# An antibody Fv against a SnoaL-like protein

This site asks a binder to cover hydrophobic side chains, including methionine, leucine and phenylalanine, while accommodating the charged groups and exposed backbone around them. It spreads across the helices, strands and loops of a SnoaL-like domain-containing protein from Actinomycetes.

Target sequence: MSEEIDLPAVLSELLFGDESTEPLETTLDRLITPTFVQRINGAVYDRVAYIPHVREMRQLVVGGGELTVLEQFSAGSTIAGRYLFRMVPAQGPGMTFESHLFARVEAGRIDRLVEVARQTEDGDFLSAS

Starting Fv: VH: EVKLLESGGGLVQPGGSQKLSCAASGFTKLVYIESWVRQAPGKGLEWIGEILSINNVINYTPSLKDKFIISRDNAKNTLYLQMSKVRSEDTALYYCARQDKDMEEYWGQGTTLTVSS VL: DIVMTQAAFSNPVTLGTSASISCRSSKSLLNRDGGNYLYWYLQKPGQSPQLLIYQASNRASGVPDRFSSSGSGTDFTLRISRVEAEDVGVYYCAQGLRIPHTFGGGTKLEIK

Predicted structure:
């Protein structure tokens, strides 16, 4: 694999971190490229739009966040996988999403995420093993 | 001021299709849930489905998901309900609603779909 | 699906007295975070629904303190002290814990 990153760890840091330990823009400079684009369920976020979006999402996971890898595969600069994202807000029931995504990596940073996700309940999915 | 405005109702023949719109204006928060809820004449409220702003995930009442499609145009700040194969029991007042992360909740005035016999 | 059950009407009340409206869910609405995901709505005649109570005990913005809600798990009660003419309408309970979200059939509040 030409551009190895620990994708689950990177995604967890992006979505479930907070700014008390590192400013979000500094985190993004380490983890995503200047040309970063995410497409998720048809919504598109370039880097400029992604910053306030992530900041708002991080406030939703004050009660906790967790990523579970169901399966993952790499080919060249692409990592593809199925993941569970658990988001526990300060107010409201927890939400679990099964995400199917393709990540393109450039020089050790994510340049593109293309995702389809659905909300799911515990055990309403097929595990890789 | 914040506002939700539904449109696109009217008279439709059984088996037909219709697309309802809900235009949102004045909202500033980036995290919200938008929903469609309907009320048949003289009946109670029925939740149809929702879209989550955080990831565009869409959830439906299961019995409705093969004939109703929820979508959103974020650039126009407009929520849609595409209905197909409508039947007389789909005659209702259709509301959109929006709840933000601070538990403020807003409803439109609704748009009426009438399915002729 | 979680079924929400309400009586279709309350006992008629005299203006200025108290009213109570009951709601029962077919499954517990108590989440592991300690919250009950039960909501109360009022639909006044000819109007859209409006949120009164969220998460079983919190009044929505602008709702008078004569509205209160109690209960946990499966049994919930909305109380209206000092009922006013503007309180006339249909009261719905709803659950927001599981998809699909579901409403009760509504309880009509009537004034004598």
């Amino acid at each position: 694999m030409s551009e190895e990153i620990d994708l689950p760890a990177v995604l967890s840091e992006l979505l479930f971190g907070d700014e008390s330990t590192e400013p979000l823009e500094t985190t993004l400079d380490r983890l995503i490229t200047p040309t970063f684009v995410q497409r998720i369920n048809g919504a598109v976020y370039d880097r400029v739009a992604y910053i306030p979006h992530v900041r708002e999402m991080r406030q939703l996971v004050v009660g906790g966040g967790e990523l579970t890898v169901l399966e993952q595969f790499s080919a060249g600069s692409t990592i593809a996988g199925r993941y569970l994202f658990r988001m526990v807000p300060a107010q409201g029931p927890g939400m679990t999403f099964e995400s199917h995504l393709f990540a393109r990596v450039e020089a050790g940073r994510i340049d593109r995420l293309v995702e389809v996700a659905r909300q799911t309940e515990d055990g309403d999915f097929l595990s890789a093993s | 001021e914040v506002k939700l405005l539904e449109s696109g109702g009217g008279l439709v023949q059984p088996g037909g299709s219709q697309k309802l719109s809900c235009a949102a204006s004045g909202f500033t928060k980036l995290v919200y849930i938008e929903s469609w809820v309907r009320q048949a004449p003289g009946k109670g409220l029925e939740w149809i489905g929702e879209i989550l702003s955080i990831n565009n995930v869409i959830n439906y009442t299961p019995s409705l998901k093969d004939k109703f499609i929820i979508s959103r145009d974020n650039a126009k700040n407009t929520l849609y309900l595409q209905m197909s194969k409508v039947r007389s029991e789909d005659t209702a007042l259709y509301y959109c609603a929006r709840q933000d992360k601070d538990m403020e909740e807003y409803w439109g005035q609704g748009t009426t779909l009438t399915v002729s016999s | 699906d979680i079924v929400m059950t309400q009586a279709a009407f309350s006992n008629p009340v005299t203006l200025g007295t108290s009213a109570s409206i009951s709601c029962r869910s077919s499954k517990s609405l108590l989440n592991r975070d300690g919250g009950n995901y039960l909501y109360w709505y009022l639909q006044k005649p000819g109007q859209s629904p409006q949120l009164l109570i969220y998460q079983a005990s919190n009044r929505a913005s602008g709702v008078p303190d004569r509205f209160s809600s109690s209960g946990s798990g499966t049994d919930f009660t909305l109380r209206i002290s000092r009922v006013e003419a503007e309180d006339v309408g249909v009261y719905y309970c709803a659950q927001g814990l599981r998809i699909p979200h579901t409403f009760g059939g509504g309880t009509k509040l009537e004034i004598k």

Every effect on binding described here, like every structure, was computed rather than measured. H: and L: mark the binder's heavy and light chains, each numbered sequentially, and unprefixed residues belong to the target. Each mutant was made from and compared with the parent, the best design up to that point.

## H:Val57Asp + L:Asn31Tyr + L:Arg98Asn

The predicted effect was strongly negative, and the mutant could not be placed reliably. H:Val57, in CDR-H2, had rested against Phe97, Ala117, Arg118 and Gln119, whereas the light-chain positions had made little contact. Burying a carboxylate beside Phe97 is a plausible cost, though it was not tested alone.

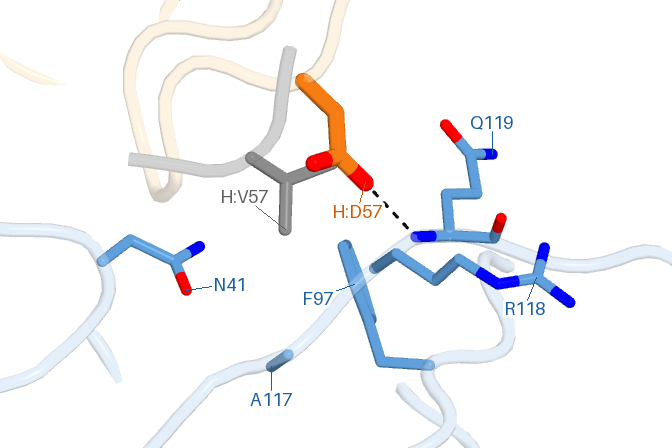
H:Val57Asp near Phe97, Ala117, Arg118 and Gln119, with the old side chain gray, the new one orange and target residues blue. Each close-up shows one of several predicted models, with close polar atoms joined by dashes; the description keeps to bonds found in a majority of the models.

## H:Asn59His

This replacement was expected to reduce affinity sharply. The CDR-H2 asparagine had hydrogen-bonded to Gln119, which histidine only grazed. The pose shifted and L:Tyr37 lost its packing against Gly92, suggesting that the ring could not reproduce the amide's geometry.

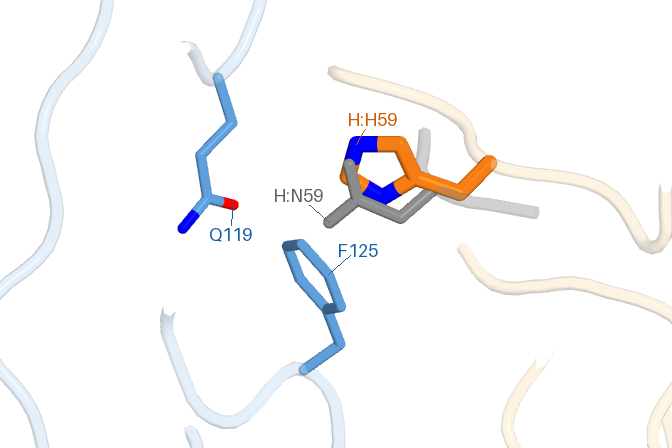
H:Asn59His with Gln119 and Phe125.

## H:Asn59Tyr

Tyrosine also came out far behind in the prediction, with no dependable binding mode. Like histidine, it was probably too bulky to replace the short amide facing Gln119.

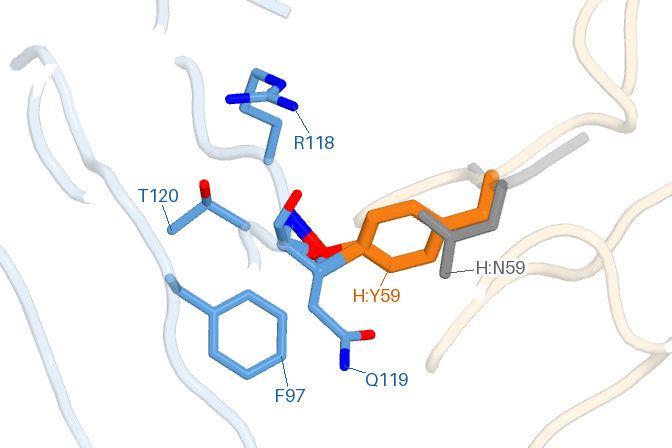
H:Asn59Tyr with Phe97, Arg118, Gln119 and Thr120.

## H:Asn55Thr + L:Leu97Thr

The modelled interface deteriorated severely, leaving the pose uncertain. H:Asn55 of CDR-H2 had lain against Ile40 and Phe97 and made a backbone hydrogen bond with Asn41. L:Leu97 of CDR-L3 had no steady contact, so the heavy-chain replacement is the likelier cause.

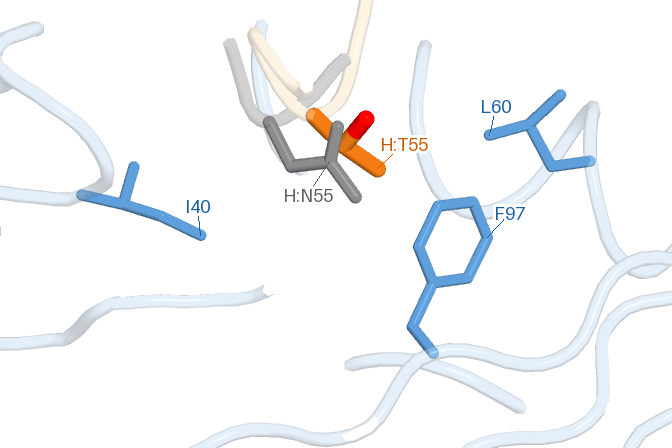
H:Asn55Thr with Ile40, Leu60 and Phe97.

## H:Leu30Tyr + H:Val57Tyr + L:Asp33Tyr

Together, these tyrosines were predicted to be highly damaging. H:Tyr30 in CDR-H1 kept the leucine's contacts with Pro52 and Glu56, and L:Tyr33 in CDR-L1 remained peripheral. H:Tyr57 still reached Phe97, Arg118 and Gln119 but lost Ala117, perhaps because a ring cannot sit as closely as valine. New packing elsewhere, against Met95 and Gly92, did not compensate.

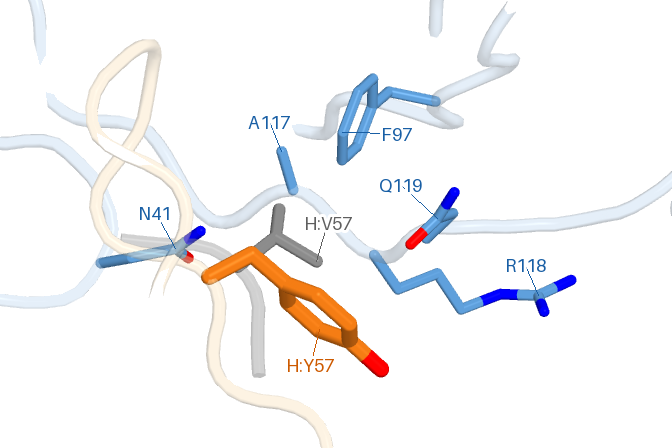
H:Val57Tyr with Phe97, Ala117, Arg118 and Gln119.

## H:Leu52Lys + H:Asn56Asp + L:Asp33Glu

This mutant fell far behind in the prediction and had no convincing pose. In CDR-H2, H:Leu52 had touched Phe97, while H:Asn56 had contacted Ala43 and hydrogen-bonded to the Asn41 backbone. Lysine brings charge to a hydrophobic contact, and aspartate lacks the amide's hydrogen-bond donor. Either could have mattered more than lengthening the peripheral L:Asp33.

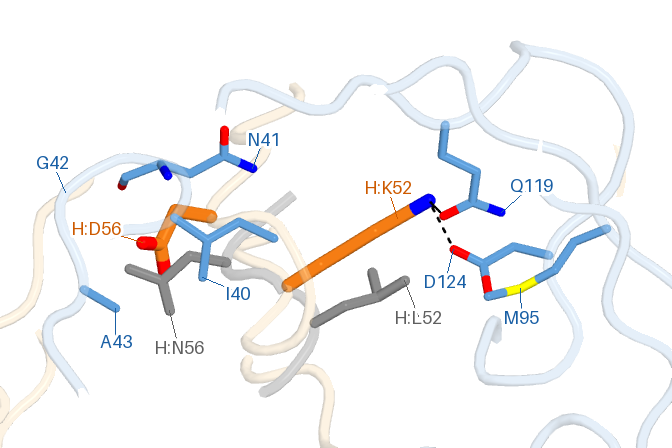
H:Asn56Asp + H:Leu52Lys with Ile40, Asn41, Ala43 and Met95.

## L:Gln55Ser

Serine was predicted to be tolerated, with essentially no change, and the parent was retained. The CDR-L2 glutamine had only brushed Gln91 and Gly92, and serine similarly skimmed Gly92 and Pro93. H:Ile54 lost its Met57 contact without evident cost.

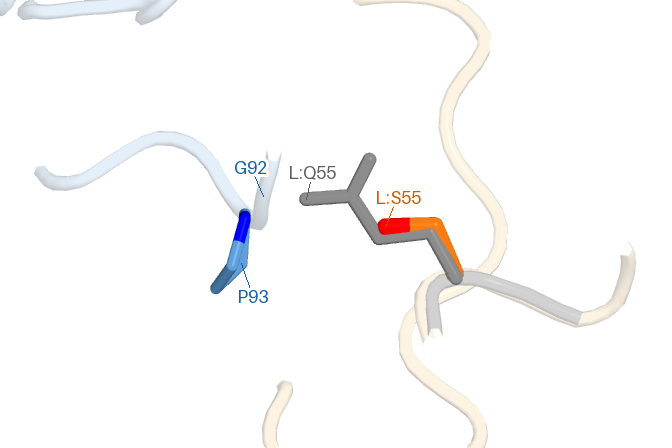
L:Gln55Ser with Gly92 and Pro93, the old binder superposed on the new pose.

## H:Val31His + H:Leu52Met + H:Asn56Tyr

The predicted effect was negative. H:His31 in CDR-H1 kept valine's contacts with Glu56 and Leu60 and added a backbone hydrogen bond to Glu56. H:Met52 reached Met95 as well as Phe97. H:Tyr56 touched Ala43 and Tyr45, with a backbone hydrogen bond to Asn41 in place of the asparagine's bond. That exchange may have been costly, but the otherwise richer contacts do not explain the loss.

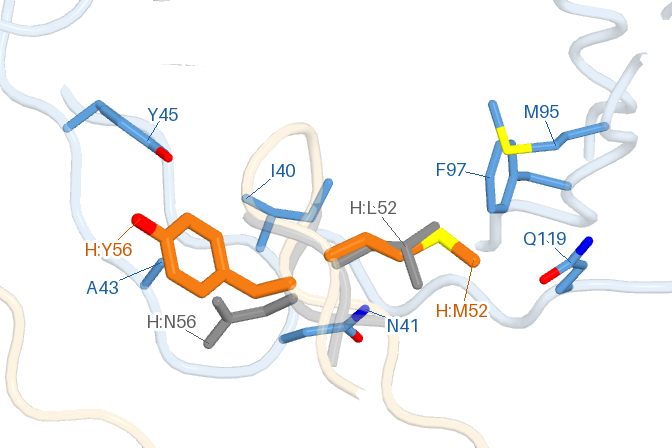
H:Asn56Tyr + H:Leu52Met with Asn41, Ala43, Tyr45, Met95 and Phe97.

## H:Ser53Val + H:Ile54Lys + L:Arg32Tyr

These replacements were expected to reduce affinity greatly, and no reliable complex emerged. H:Ser53 had been marginal, but its CDR-H2 neighbour H:Ile54 had covered Met57, Leu60 and Phe97, a poor setting for lysine. Any relief from removing the CDR-L1 arginine's charge near Arg86 was evidently insufficient.

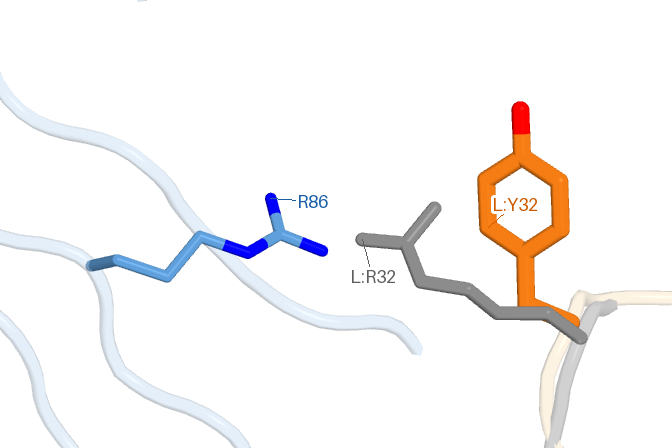
L:Arg32Tyr with Arg86, the mutant superposed on the earlier design's pose.

## H:Val31Thr

The modelled interface improved, and this mutant became the parent. Valine had simply leaned against Glu56 and Leu60, whereas the similarly sized threonine hydrogen-bonded to Glu56. A hydroxyl probably suited that acidic neighbour better than a methyl. The gain came despite losing the H:Leu30 contact with Pro52 and the backbone hydrogen bond between H:Ile54 and His53.

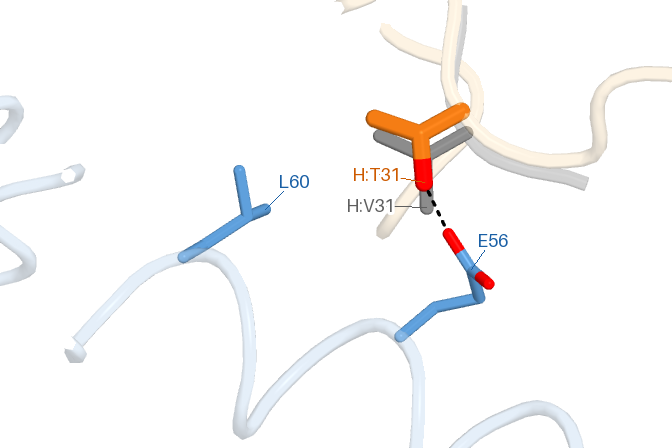
H:Val31Thr with Glu56 and Leu60.

## H:Thr31Met + H:Val57Phe

This pair came out behind in the prediction. Methionine gave up threonine's hydrogen bond but spread across His53, Glu56, Met57 and Leu60, with a backbone bond to Glu56. H:Ile54 regained its His53 bond but lost Leu60. H:Phe57, like tyrosine before it, missed Ala117, so excess bulk at either position may have been responsible.

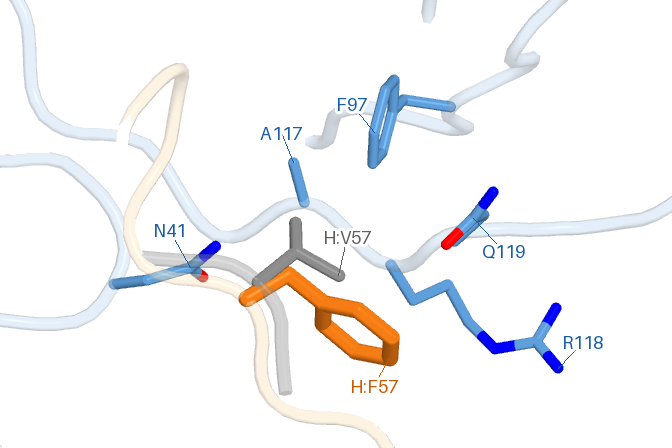
H:Val57Phe with Phe97, Ala117, Arg118 and Gln119.

## H:Leu52Thr + H:Ile54Val + H:Asn55Trp

The predicted effect was severely negative, with no trustworthy pose. Shortening H:Leu52 and H:Ile54 presumably uncovered parts of Phe97, Met57 and Leu60, while tryptophan may have crowded the space beside Ile40. Their contributions could not be separated.

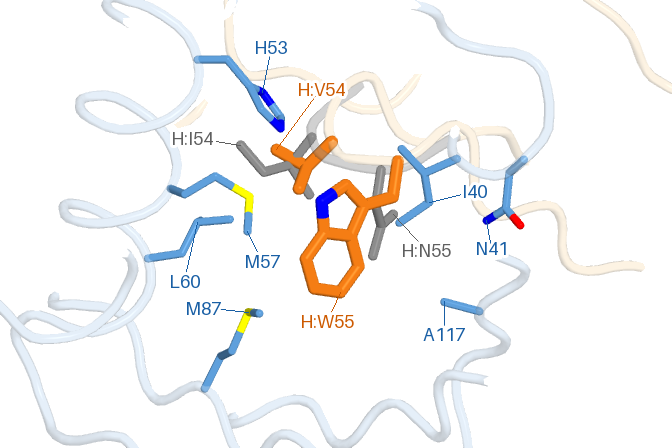
H:Asn55Trp + H:Ile54Val with Ile40, Asn41, His53, Met57 and Leu60.

## H:Asn56Val

Valine alone was predicted to be very damaging, and the binding mode became uncertain. Its side chain cannot make asparagine's hydrogen bond to the Asn41 backbone, and its branching may also have strained the CDR-H2 turn.

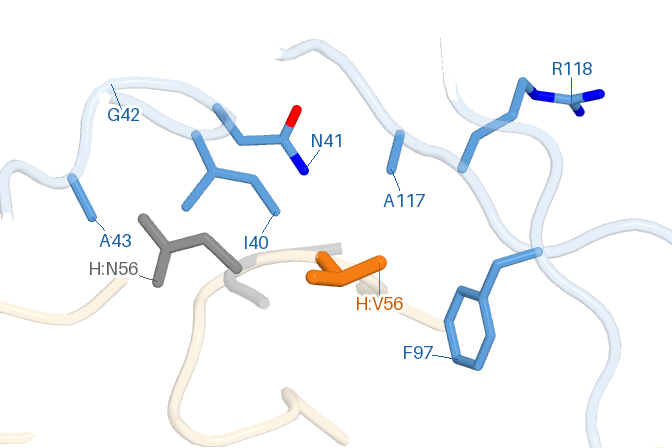
H:Asn56Val with Ile40, Asn41, Gly42 and Ala43.

## H:Lys101His

The modelled interface deteriorated. In the parent, this CDR-H3 lysine formed a salt bridge with Glu56, but the shorter, mostly neutral histidine settled against Gln59. L:Tyr37 also lost its hydrogen bond and packing with Gly92, so both changes may have contributed.

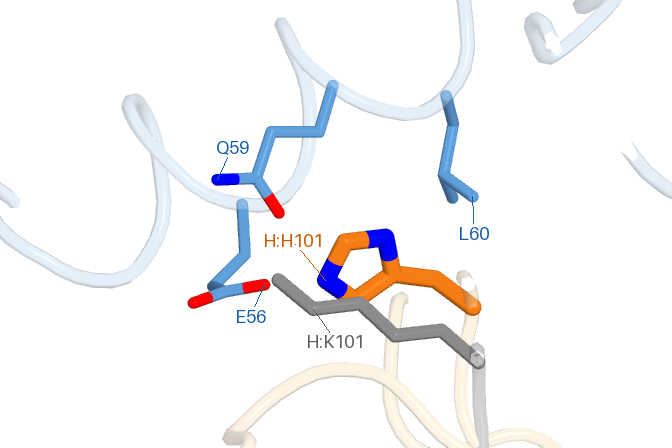
H:Lys101His with Glu56, Gln59 and Leu60.

## H:Val57Gln + H:Asn59Tyr

This combination was expected to reduce affinity steeply and could not be positioned with confidence. It altered both residues facing Gln119. Since H:Asn59Tyr had already been highly unfavorable alone, little can be inferred about the glutamine.

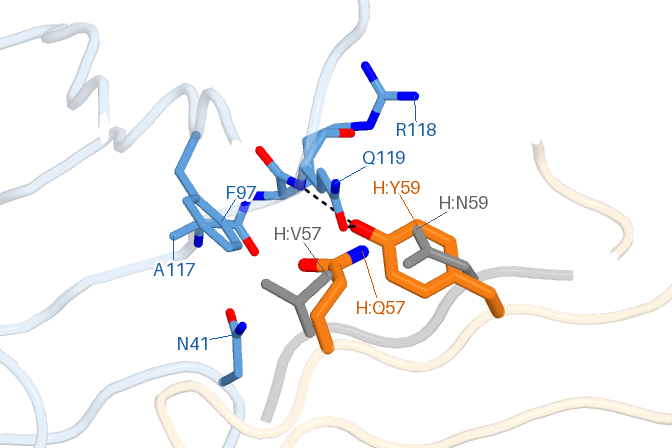
H:Val57Gln + H:Asn59Tyr with Phe97, Ala117, Arg118 and Gln119.

## H:Leu52Ile + H:Lys101His + L:Tyr37Asp

The mutant came out ahead in the prediction, and all three replacements were carried forward. H:Ile52 added Met95 to leucine's Phe97 contact. H:His101 again gave up the salt bridge, and L:Asp37 in CDR-L1 lost tyrosine's hold on Gly92 and only grazed Pro93. H:Met103 now lay against Gln91 and Gly92, and L:Arg32 against Arg86.

Because H:Lys101His had been unfavorable alone, its partners apparently offset it or changed its surroundings. Removing the tyrosine may have let CDR-H3 approach the Gly92 loop, but neither partner was tested separately.

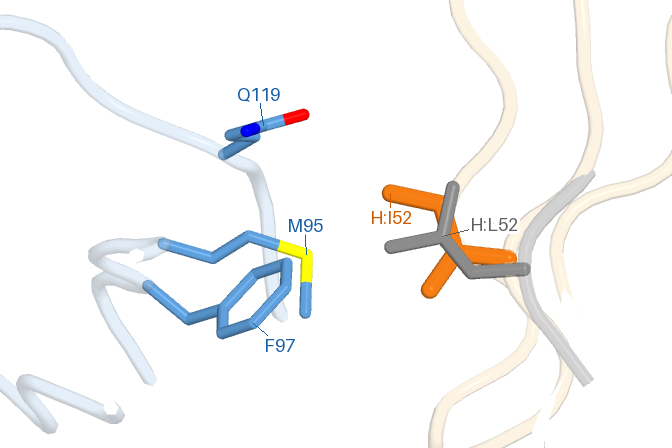
H:Leu52Ile with Met95, Phe97 and Gln119.

## H:Leu30Lys + H:Gln99Arg

These replacements were expected to enhance affinity, and both were kept. H:Lys30 retained contact with Glu56 but not Pro52, while position 99 in CDR-H3 had no steady target contact before or after. H:Ile54 gained packing against Glu56, and H:Thr31 lost its hydrogen bond. Added positive charge may have complemented the acidic target, but the contacts offer no clear explanation.

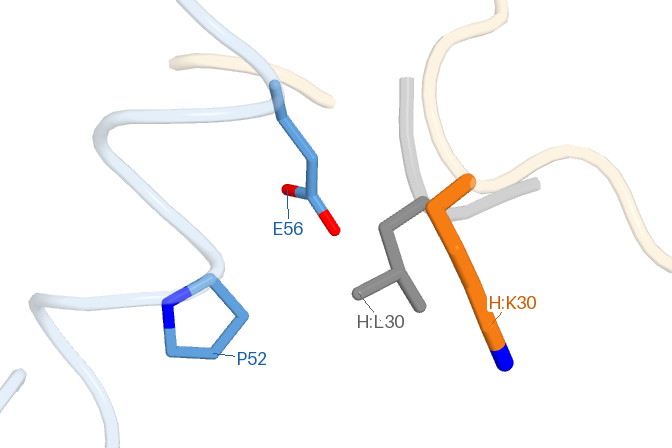
H:Leu30Lys with Pro52 and Glu56.

## The resulting design

The best design carried H:Leu30Lys + H:Val31Thr + H:Leu52Ile + H:Gln99Arg + H:Lys101His + L:Tyr37Asp. It came out far ahead of the start in the prediction, with a confidently modelled interface.

Final Fv: VH: EVKLLESGGGLVQPGGSQKLSCAASGFTKKTYIESWVRQAPGKGLEWIGEIISINNVINYTPSLKDKFIISRDNAKNTLYLQMSKVRSEDTALYYCARRDHDMEEYWGQGTTLTVSS VL: DIVMTQAAFSNPVTLGTSASISCRSSKSLLNRDGGNDLYWYLQKPGQSPQLLIYQASNRASGVPDRFSSSGSGTDFTLRISRVEAEDVGVYYCAQGLRIPHTFGGGTKLEIK

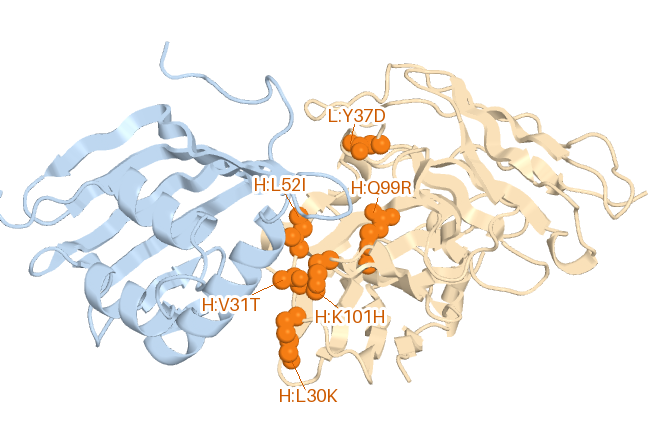
The final complex, with the target pale blue, the binder pale orange and side chains that differ from the start as orange spheres.

## What this target wants from a binder

The predictions favor an interface centred on CDR-H2, with aliphatic side chains on the hydrophobic patch: H:Ile52 against Met95 and Phe97, H:Ile54 against Met57 and Leu60, and H:Val57 against Phe97 and Ala117. They also favor asparagine at H:55 beside Ile40 and Asn41, at H:59 facing Gln119, and at H:56, although that residue's Asn41 bond was not evident in the final model. Near Glu56, small polar H:Thr31 was preferred to valine, and H:Lys30 was compatible with a further gain.

Around this core, the final model had H:Met103, L:Tyr54 and L:Gln55 engaging the loop from Gln91 to Pro93. Salt bridges joined L:Arg32 to Asp122, L:Asp33 to Arg86 and L:Arg98 to Glu121, though their individual worth was not established.

The clearest things to avoid are rings at H:59 and valine at H:56. Charge at H:52, H:54 or H:57, and aromatic bulk at H:55 or H:57, also fared poorly in the predictions, but were seen only in combinations. Extra contacts alone did not ensure a better predicted interface.